A nanobody against a Jannaschia heme NO-binding domain protein

The target is a heme NO-binding domain-containing protein from Jannaschia, possibly a single domain of it: MHGMICKSLEGYVISAHGKDVWAAIARDAEVGIDGFEAMQSYPNEVFAAAQTAAAKRLGRDRLQLMEDIGIWICTHPPLQPVRRLFRFIGTSFRDLVLSLDEVEARARMAVPELELPIFHLCQVDDVEFEVQCTWPIPGASGLLTGILRTLADEYGALAMIEIDATQKVSAGWVEIVSIQLFDEDFQAPQAFSLGGAA

The starting nanobody, numbered sequentially along the chain rather than by an antibody scheme, is: QVQLQESGGGLVQPGGSLRLSCAASGRISSKNGMSWFRQAPGKEREFVATAFPPGLPNFYADSVQGRFTVSRDNAKNTVYLQMNSLKPEDTAVYYCAIIQLDSSLRTTDYWGQGTQVTVSS

Structure prediction before any mutation:
Amino acid sequence: MHGMICKSLEGYVISAHGKDVWAAIARDAEVGIDGFEAMQSYPNEVFAAAQTAAAKRLGRDRLQLMEDIGIWICTHPPLQPVRRLFRFIGTSFRDLVLSLDEVEARARMAVPELELPIFHLCQVDDVEFEVQCTWPIPGASGLLTGILRTLADEYGALAMIEIDATQKVSAGWVEIVSIQLFDEDFQAPQAFSLGGAA
Amino acid sequence: QVQLQESGGGLVQPGGSLRLSCAASGRISSKNGMSWFRQAPGKEREFVATAFPPGLPNFYADSVQGRFTVSRDNAKNTVYLQMNSLKPEDTAVYYCAIIQLDSSLRTTDYWGQGTQVTVSS
């Protein structure tokens, strides 16, 4: 697990709950670390232990915690390089959604050791999409949901984003996020216009 | 609660084919993956395959890739495992499973009772 993802958990907890809460979580996780370093790699078990300890102490389930981290990544000024990866995809929220399966490759160009979830996009129809998230640990659907909800708000898009499924496979997790676009401002309004009649 | 019922096991010669079925009843999302696991005598239970709804990739263990095919009939809430080119090492009890995160910090596991597959000459 790349230290930037690990640091995002620590950074969220410190920002939202304070250093003393983070120190307690690090102690509860029994991982033998004083804090995460952004440019270090950590065993997946270290991150999973910290994630579990954080969820338990904060009284949140794992997917809710990961959603909060996703929101924090997008809204926190020192993490602007991460936000830039998503914003350079296109000028609309729809463009962002259509490019999700390229996010891991683009992130790896900026940070070669970064281990993002692998996204597989399936367009169900003109307004409905499904994203299959593959990651060695659980929580990728929560992380993606928090990012997408924050970016939808930033683009002024109306979207419903739901975690539909989580499934253990081999040595990892597959999680499904559905996206439904309802945004009249985001859809090409002329595609639904009555030719100027209304 | 979810209940899983396997069927279609039996005795088959090496190189033969067999099709397993697993019917799910109870409250299950149509979006969930449905998995096959197997356990040979004296060995740990191992992953075989997971079927996802149409349009999403399915997952296979390396040992069965290219020989086994998993599919799902959402209308019947049933998953199938087509096993071709069977080998003696495929001999095991085959279990249907759904392993998902619950609203807590744990997983919720649903398992069928298993169906025996025996590959012998």
């Amino acid at each position: 697990m790349h230290g930037m993802i690990c640091k995002s958990l620590e950074g969220y907890v410190i920002s939202a709950h304070g250093k003393d809460v983070w120190a307690a979580i690090a102690r509860d996780a029994e991982v033998g670390i004083d804090g995460f370093e952004a440019m270090q790699s950590y065993p997946n078990e270290v991150f999973a232990a910290a994630q579990t300890a954080a969820a338990k102490r904060l009284g949140r389930d794992r997917l809710q915690l990961m959603e909060d981290i996703g929101i924090w990544i997008c809204t926190h000024p020192p993490l602007q390089p991460v936000r830039r990866l998503f914003r350079f995809i296109g000028t609309s929220f729809r463009d962002l959604v259509l490019s999700l399966d390229e996010v891991e490759a683009r992130a790896r160009m900026a940070v070669p050791e970064l281990e993002l979830p692998i996204f597989h996009l399936c367009q169900v129809d003109d307004v409905e999409f499904e994203v299959q998230c593959t990651w060695p640990i659980p929580g990728a659907s929560g992380l993606l949901t928090g990012i997408l909800r924050t970016l939808a708000d930033e683009y002024g898009a109306l979207a419903m984003i739901e975690i539909d499924a989580t499934q253990k496979v081999s040595a990892g997790w597959v999680e499904i996020v559905s996206i439904q676009l309802f945004d009249e401002d985001f859809q090409a309004p002329q595609a639904f216009s009555l030719g100027g009649a209304a | 609660q979810v209940q899983l019922q396997e069927s279609g096991g039996g005795l088959v010669q090496p190189g033969g084919s067999l099709r397993l079925s697993c019917a799910a009843s109870g409250r299950i999302s149509s979006k969930n993956g449905m998995s096959w696991f197997r356990q040979a005598p004296g060995k740990e239970r191992e992953f075989v395959a997971t079927a996802f709804p149409p349009g999403l990739p399915n997952f296979y263990a390396d040992s069965v890739q290219g020989r086994f095919t998993v599919s799902r009939d959402n209308a019947k809430n049933t998953v199938y495992l087509q096993m071709n080119s069977l080998k003696p090492e495929d001999t095991a009890v085959y279990y249907c499973a759904i392993i998902q995160l619950d609203s807590s910090l744990r997983t919720t596991d649903y398992w069928g009772q298993g169906t025996q597959v025996t590959v012998s000459s």

Nothing here is measured in the lab; every structure and every outcome is a computed prediction.

The first mutant makes the change G33H in the nanobody's CDR1, where the glycine only grazes the target's Q167. Computed binding goes down sharply, and the starting design remains the incumbent. The mutant cannot be placed reliably on the target, so there are no new contacts to read. An imidazole ring may need more room than exists here, or the loop may depend on glycine's backbone freedom.

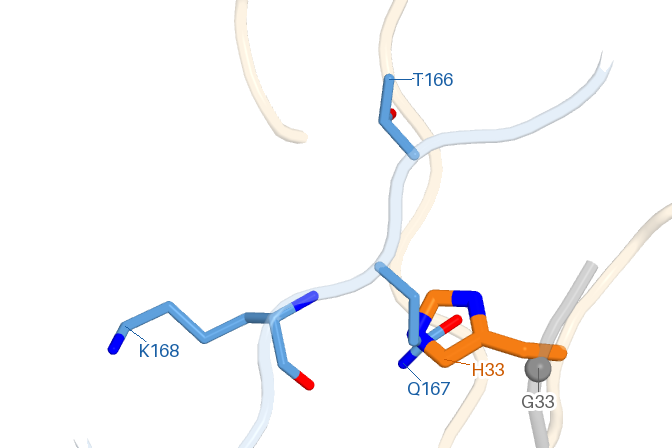
G33H near target T166, Q167 and K168, with the mutant laid onto the earlier pose and, as in every close-up, the old side chain gray, the new one orange and the target's residues blue. Dashes in these pictures mark polar contacts in a single prediction; some don't hold up in repeat predictions, and the text doesn't count them.

Next comes F52Y in CDR2, where the phenylalanine rests against the target's Q167 and V174. This is predicted to weaken binding greatly, and it is dropped. No dependable pose emerges. The only addition is a hydroxyl, so I suspect it is costly to bury a polar group beside the valine in this arrangement.

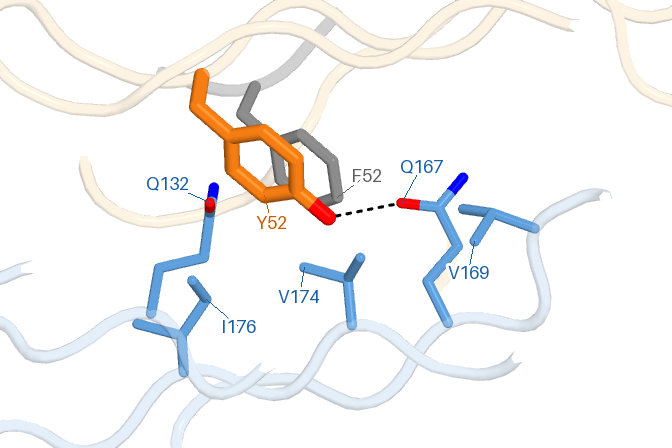
F52Y with target Q132, Q167, V169, V174 and I176.

The following mutant combines S35R, L56T and L105Q. In the incumbent, S35 in CDR1 hydrogen-bonds to target Q167, L56 in CDR2 leans on target I176, and L105 in CDR3 lies against target A55 and K56. It comes out far behind in the prediction, with no trustworthy placement. Two leucines become polar while a small serine becomes long and charged; any of these could do harm, and the blame cannot be divided.

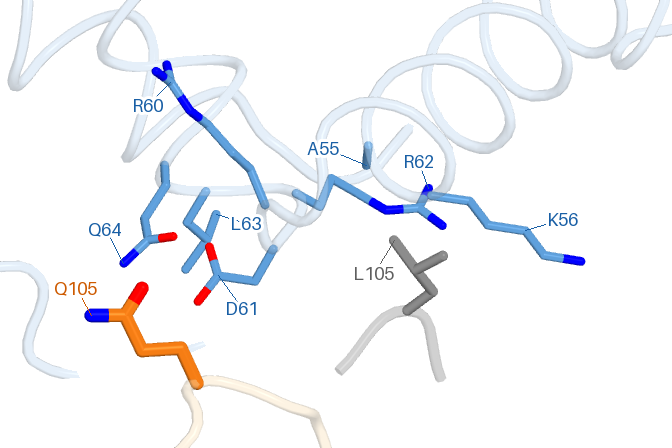
L105Q, with the mutant laid onto the earlier pose, near target A55, K56 and R60 through Q64.

F52H returns to the phenylalanine that touches target Q167 and V174. Computed binding falls steeply, and the phenylalanine stays. Again the pose is uncertain. Histidine keeps a flat ring but is smaller and more polar, so together with the tyrosine result it suggests that this spot prefers a wholly nonpolar ring.

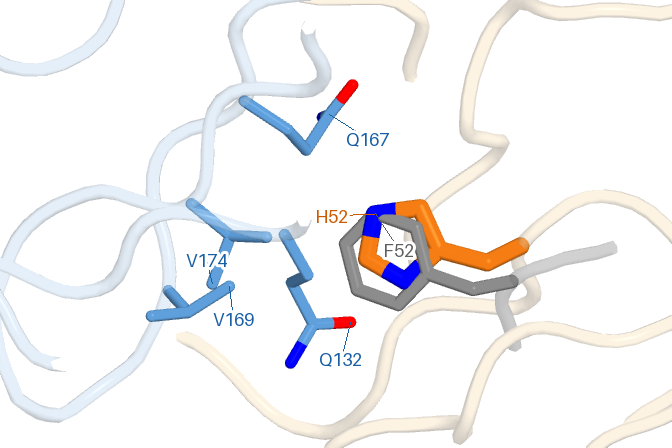
F52H with target Q132, Q167, V169 and V174.

L101Y changes a CDR3 leucine that nestles among target L63, P138, T166 and W173 and makes a backbone hydrogen bond to T166. The change is predicted to strengthen binding greatly, and this mutant becomes the incumbent. The tyrosine lies against target T166, Q167 and W173, and the contacts around it rearrange. The nanobody's S103 now hydrogen-bonds to target D61 and pairs backbone to backbone with L63, while its L105 leaves A55 and K56 and its T107 leaves W173. The gain probably reflects a reseating of CDR3 as much as the ring's own contacts.

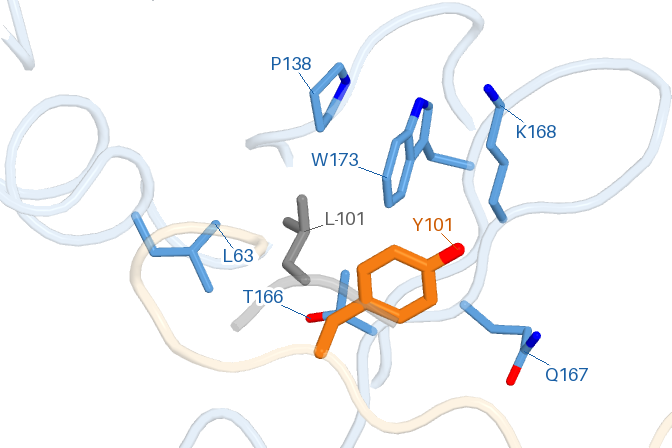
L101Y with target L63, P138, T166, Q167, K168 and W173.

On that background, P54N, P57F and S103A arrive together. In CDR2, P54 just brushes target C122, while P57 sits against H120 and Q132 with a backbone hydrogen bond to the latter. S103 hydrogen-bonds to target D61, touches L63, and bonds through its backbone to R62 and L63. Computed binding goes down, and none of the changes is kept. N54 finds a hydrogen bond to target E130, but F57 loses the backbone bond to Q132, and A103 keeps its backbone bonds while losing the one to D61. The nanobody's L56 and F59 also slip off I176 and Q132, respectively. A loosened CDR2 is a plausible cause, though no change is isolated.

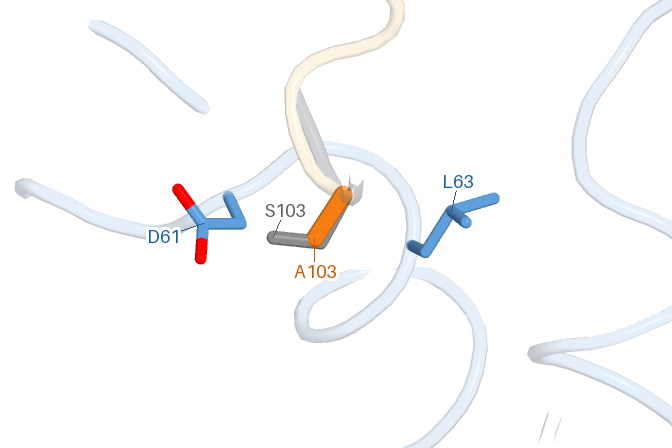
S103A with target D61 and L63.

S104G removes a CDR3 hydroxyl that hydrogen-bonds to target D61. It is predicted to diminish binding severely, so the serine stays. The prediction no longer settles on a convincing complex. Serine is a good donor to an aspartate, and glycine both forfeits that bond and makes the loop more flexible; either could matter.

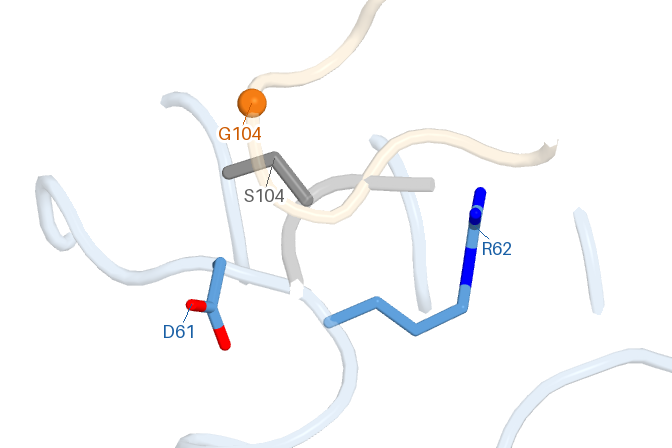
S104G with target D61 and R62.

F59Y alters a CDR2 ring lying across Q132, T134 and V174 on the target's strands. The mutant comes out ahead in the prediction and takes over as the incumbent, carrying Y59 and Y101. The tyrosine keeps the old contacts, reaches target V169, and hydrogen-bonds to Q132 and T134. This patch mixes valines with polar side chains, which likely suits a ring with a polar tip.

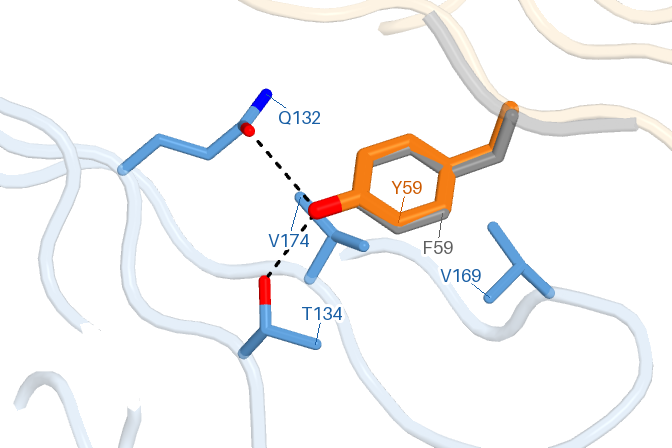
F59Y with target Q132, T134, V169 and V174.

The next mutant carries Y59F, Y101L and S104G. Y59 has the contacts just described, Y101 touches target T166, Q167 and W173, and S104 bonds to target D61. Computed binding goes down a long way, and the incumbent stands. No reliable pose is found, which is understandable: this is simply the starting design plus S104G, so two favorable changes are undone and an unfavorable one is added.

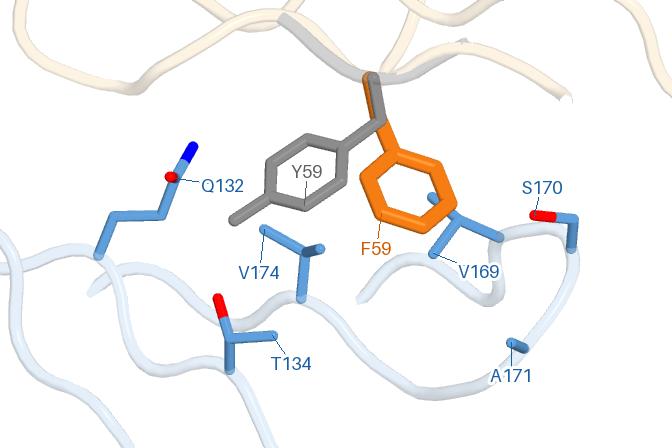
Y59F, with the mutant laid onto the earlier pose, near target Q132, T134, V169, S170, A171 and V174.

S35G, P57N and S103G are then tried together. By now S35 only skims target Q167; P57 still holds H120 and Q132, and S103 still engages D61, R62 and L63. The combination is predicted to boost binding, and all three changes pass into the new incumbent. G35 makes no lasting contact, G103 hardly reaches D61, and N57 retains only the backbone bond to Q132. The gains are elsewhere: the nanobody's T50 hydrogen-bonds to target Q167, its framework residue F47 moves from S170 onto Q167, and its K31 meets S178. Meanwhile F52 leaves Q167, and Y59 loses its bond to Q132. Smaller or more flexible residues may let the neighbors settle better, but no single change can take the credit.

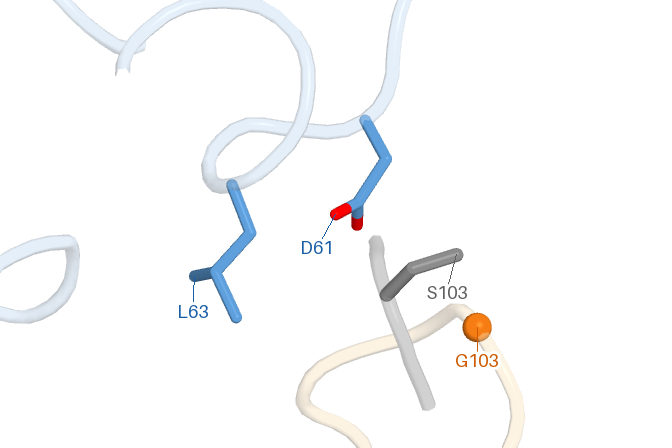
S103G with target D61 and L63.

T50D, F52H and P53Y all fall in CDR2. T50 touches and hydrogen-bonds to target Q167, F52 now covers V174 and I176, and P53 is only just within reach of E130. This mutant lands far behind in the prediction and is discarded, having no credible pose. F52H was already damaging alone on the starting design and may be enough, so little can be said about the aspartate or the tyrosine.

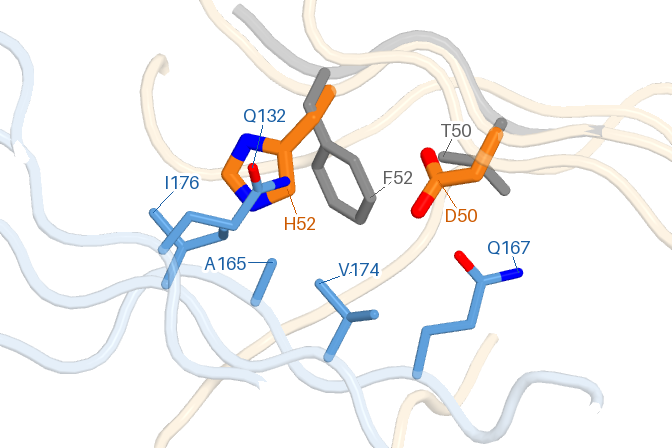
F52H and T50D, with the mutant laid onto the earlier pose, near target Q132, A165, Q167, V174 and I176.

L105T changes a leucine that, in the incumbent, sits among target R62, L63, P138, T166 and W173, much the same hollow that L101 occupied at the start. Computed binding drops heavily, and the leucine is retained. The threonine leaves the hollow and touches only the target's T52. The nanobody's K31 gains a salt bridge to E130 and its Y59 a hydrogen bond to T134, without rescuing the result. Threonine is probably too short and polar for this largely hydrophobic site.

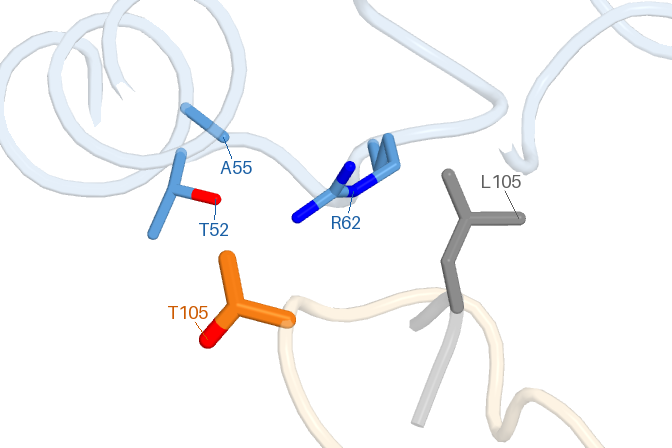
L105T with target T52, A55 and R62, the old binder laid onto the new pose.

Y101L is now tested alone. The incumbent's tyrosine hydrogen-bonds to target D61, lies against L63, I163, A165 and T166, and pairs its backbone with D164. The reversion is predicted to weaken binding markedly and is not kept. Leucine touches only I163. Tyrosine seems to earn its place by spanning the gap between the target's strand and D61, which takes both the long ring and the hydroxyl.

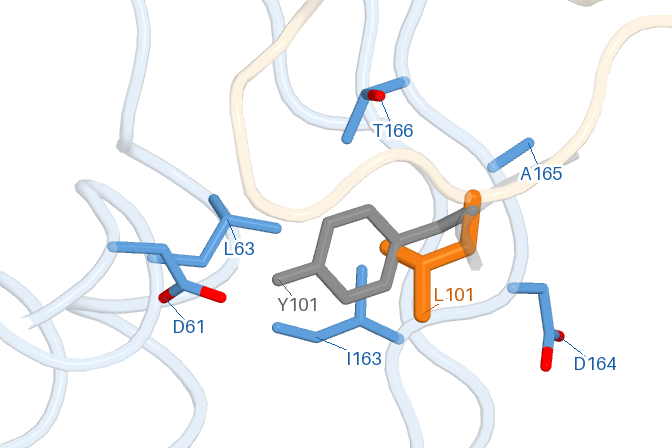
Y101L with target D61, L63, I163, D164, A165 and T166.

L105G strips the side chain from the hollow lined by target L63, P138 and W173. It comes out a long way behind in the prediction, leaving the incumbent in place. The glycine merely brushes target D61 and L63, and farther off the nanobody's F47 and T50 lose their contact and hydrogen bond, respectively, with Q167. As with threonine, the effects spread well beyond the change, suggesting that the leucine anchors the whole pose.

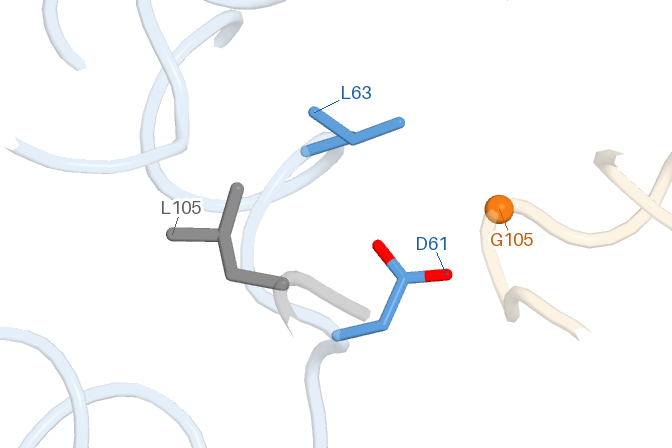
L105G with target D61 and L63, the old binder laid onto the new pose.

Another mutant brings together F52Y, Y59Q and Y101W. F52 covers target V174 and I176, Y59 lies across T134, V169 and V174, and Y101 spans from D61 to the strand around D164. Computed binding goes down substantially, and the changes are set aside. Y52 keeps its contacts and adds a hydrogen bond to Q167, so a tyrosine can physically fit there. Q59 loses T134, and W101 keeps the backbone pairing but loses A165, T166 and the bond to D61. Those losses may explain the result, although F52Y also hurt alone and the effects cannot be separated.

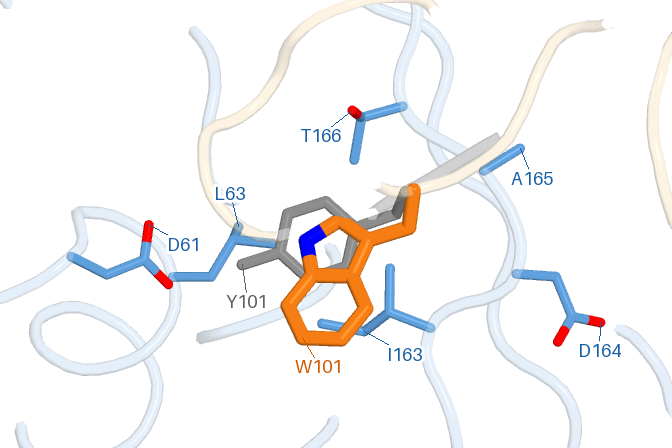
Y101W with target D61, L63, I163, D164, A165 and T166.

The best design overall carries S35G, P57N, F59Y, L101Y and S103G. It has a confidently modelled interface and is predicted to bind far better than the start: QVQLQESGGGLVQPGGSLRLSCAASGRISSKNGMGWFRQAPGKEREFVATAFPPGLNNYYADSVQGRFTVSRDNAKNTVYLQMNSLKPEDTAVYYCAIIQYDGSLRTTDYWGQGTQVTVSS

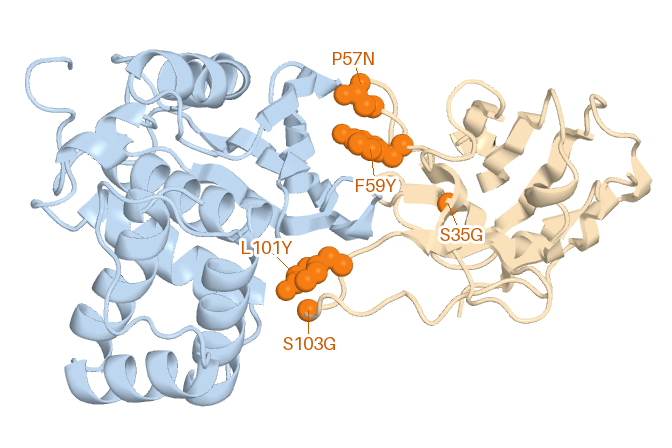
The final complex, with the target pale blue, the binder pale orange and the side chains that differ from the start as orange spheres.

For this target, the predictions favor a nanobody that lays CDR2 across the strands and anchors CDR3 beside the helix bearing L63. In CDR3, that means leucine at 105 for the hollow formed by target L63, P138 and W173, and tyrosine at 101 to reach D61 while its backbone pairs with D164. Serine at 104 is worth keeping. In CDR2, they favor phenylalanine at 52 over target V174 and I176, and tyrosine at 59 over T134, V169 and V174, though that tyrosine's hydrogen bonds come and go. Supporting contacts, not tested singly, come from the nanobody's F47 and T50 at target Q167, L56 at I176, the backbone of 57 at Q132, and K31 in a salt bridge with E128. Glycines at 35 and 103 with asparagine at 57 are favored as a set. The predictions argue against histidine at 33, a polar ring at 52, leucine at 101, glycine at 104, and a short side chain at 105, and they suggest that a new hydrogen bond is poor payment for a lost hydrophobic anchor.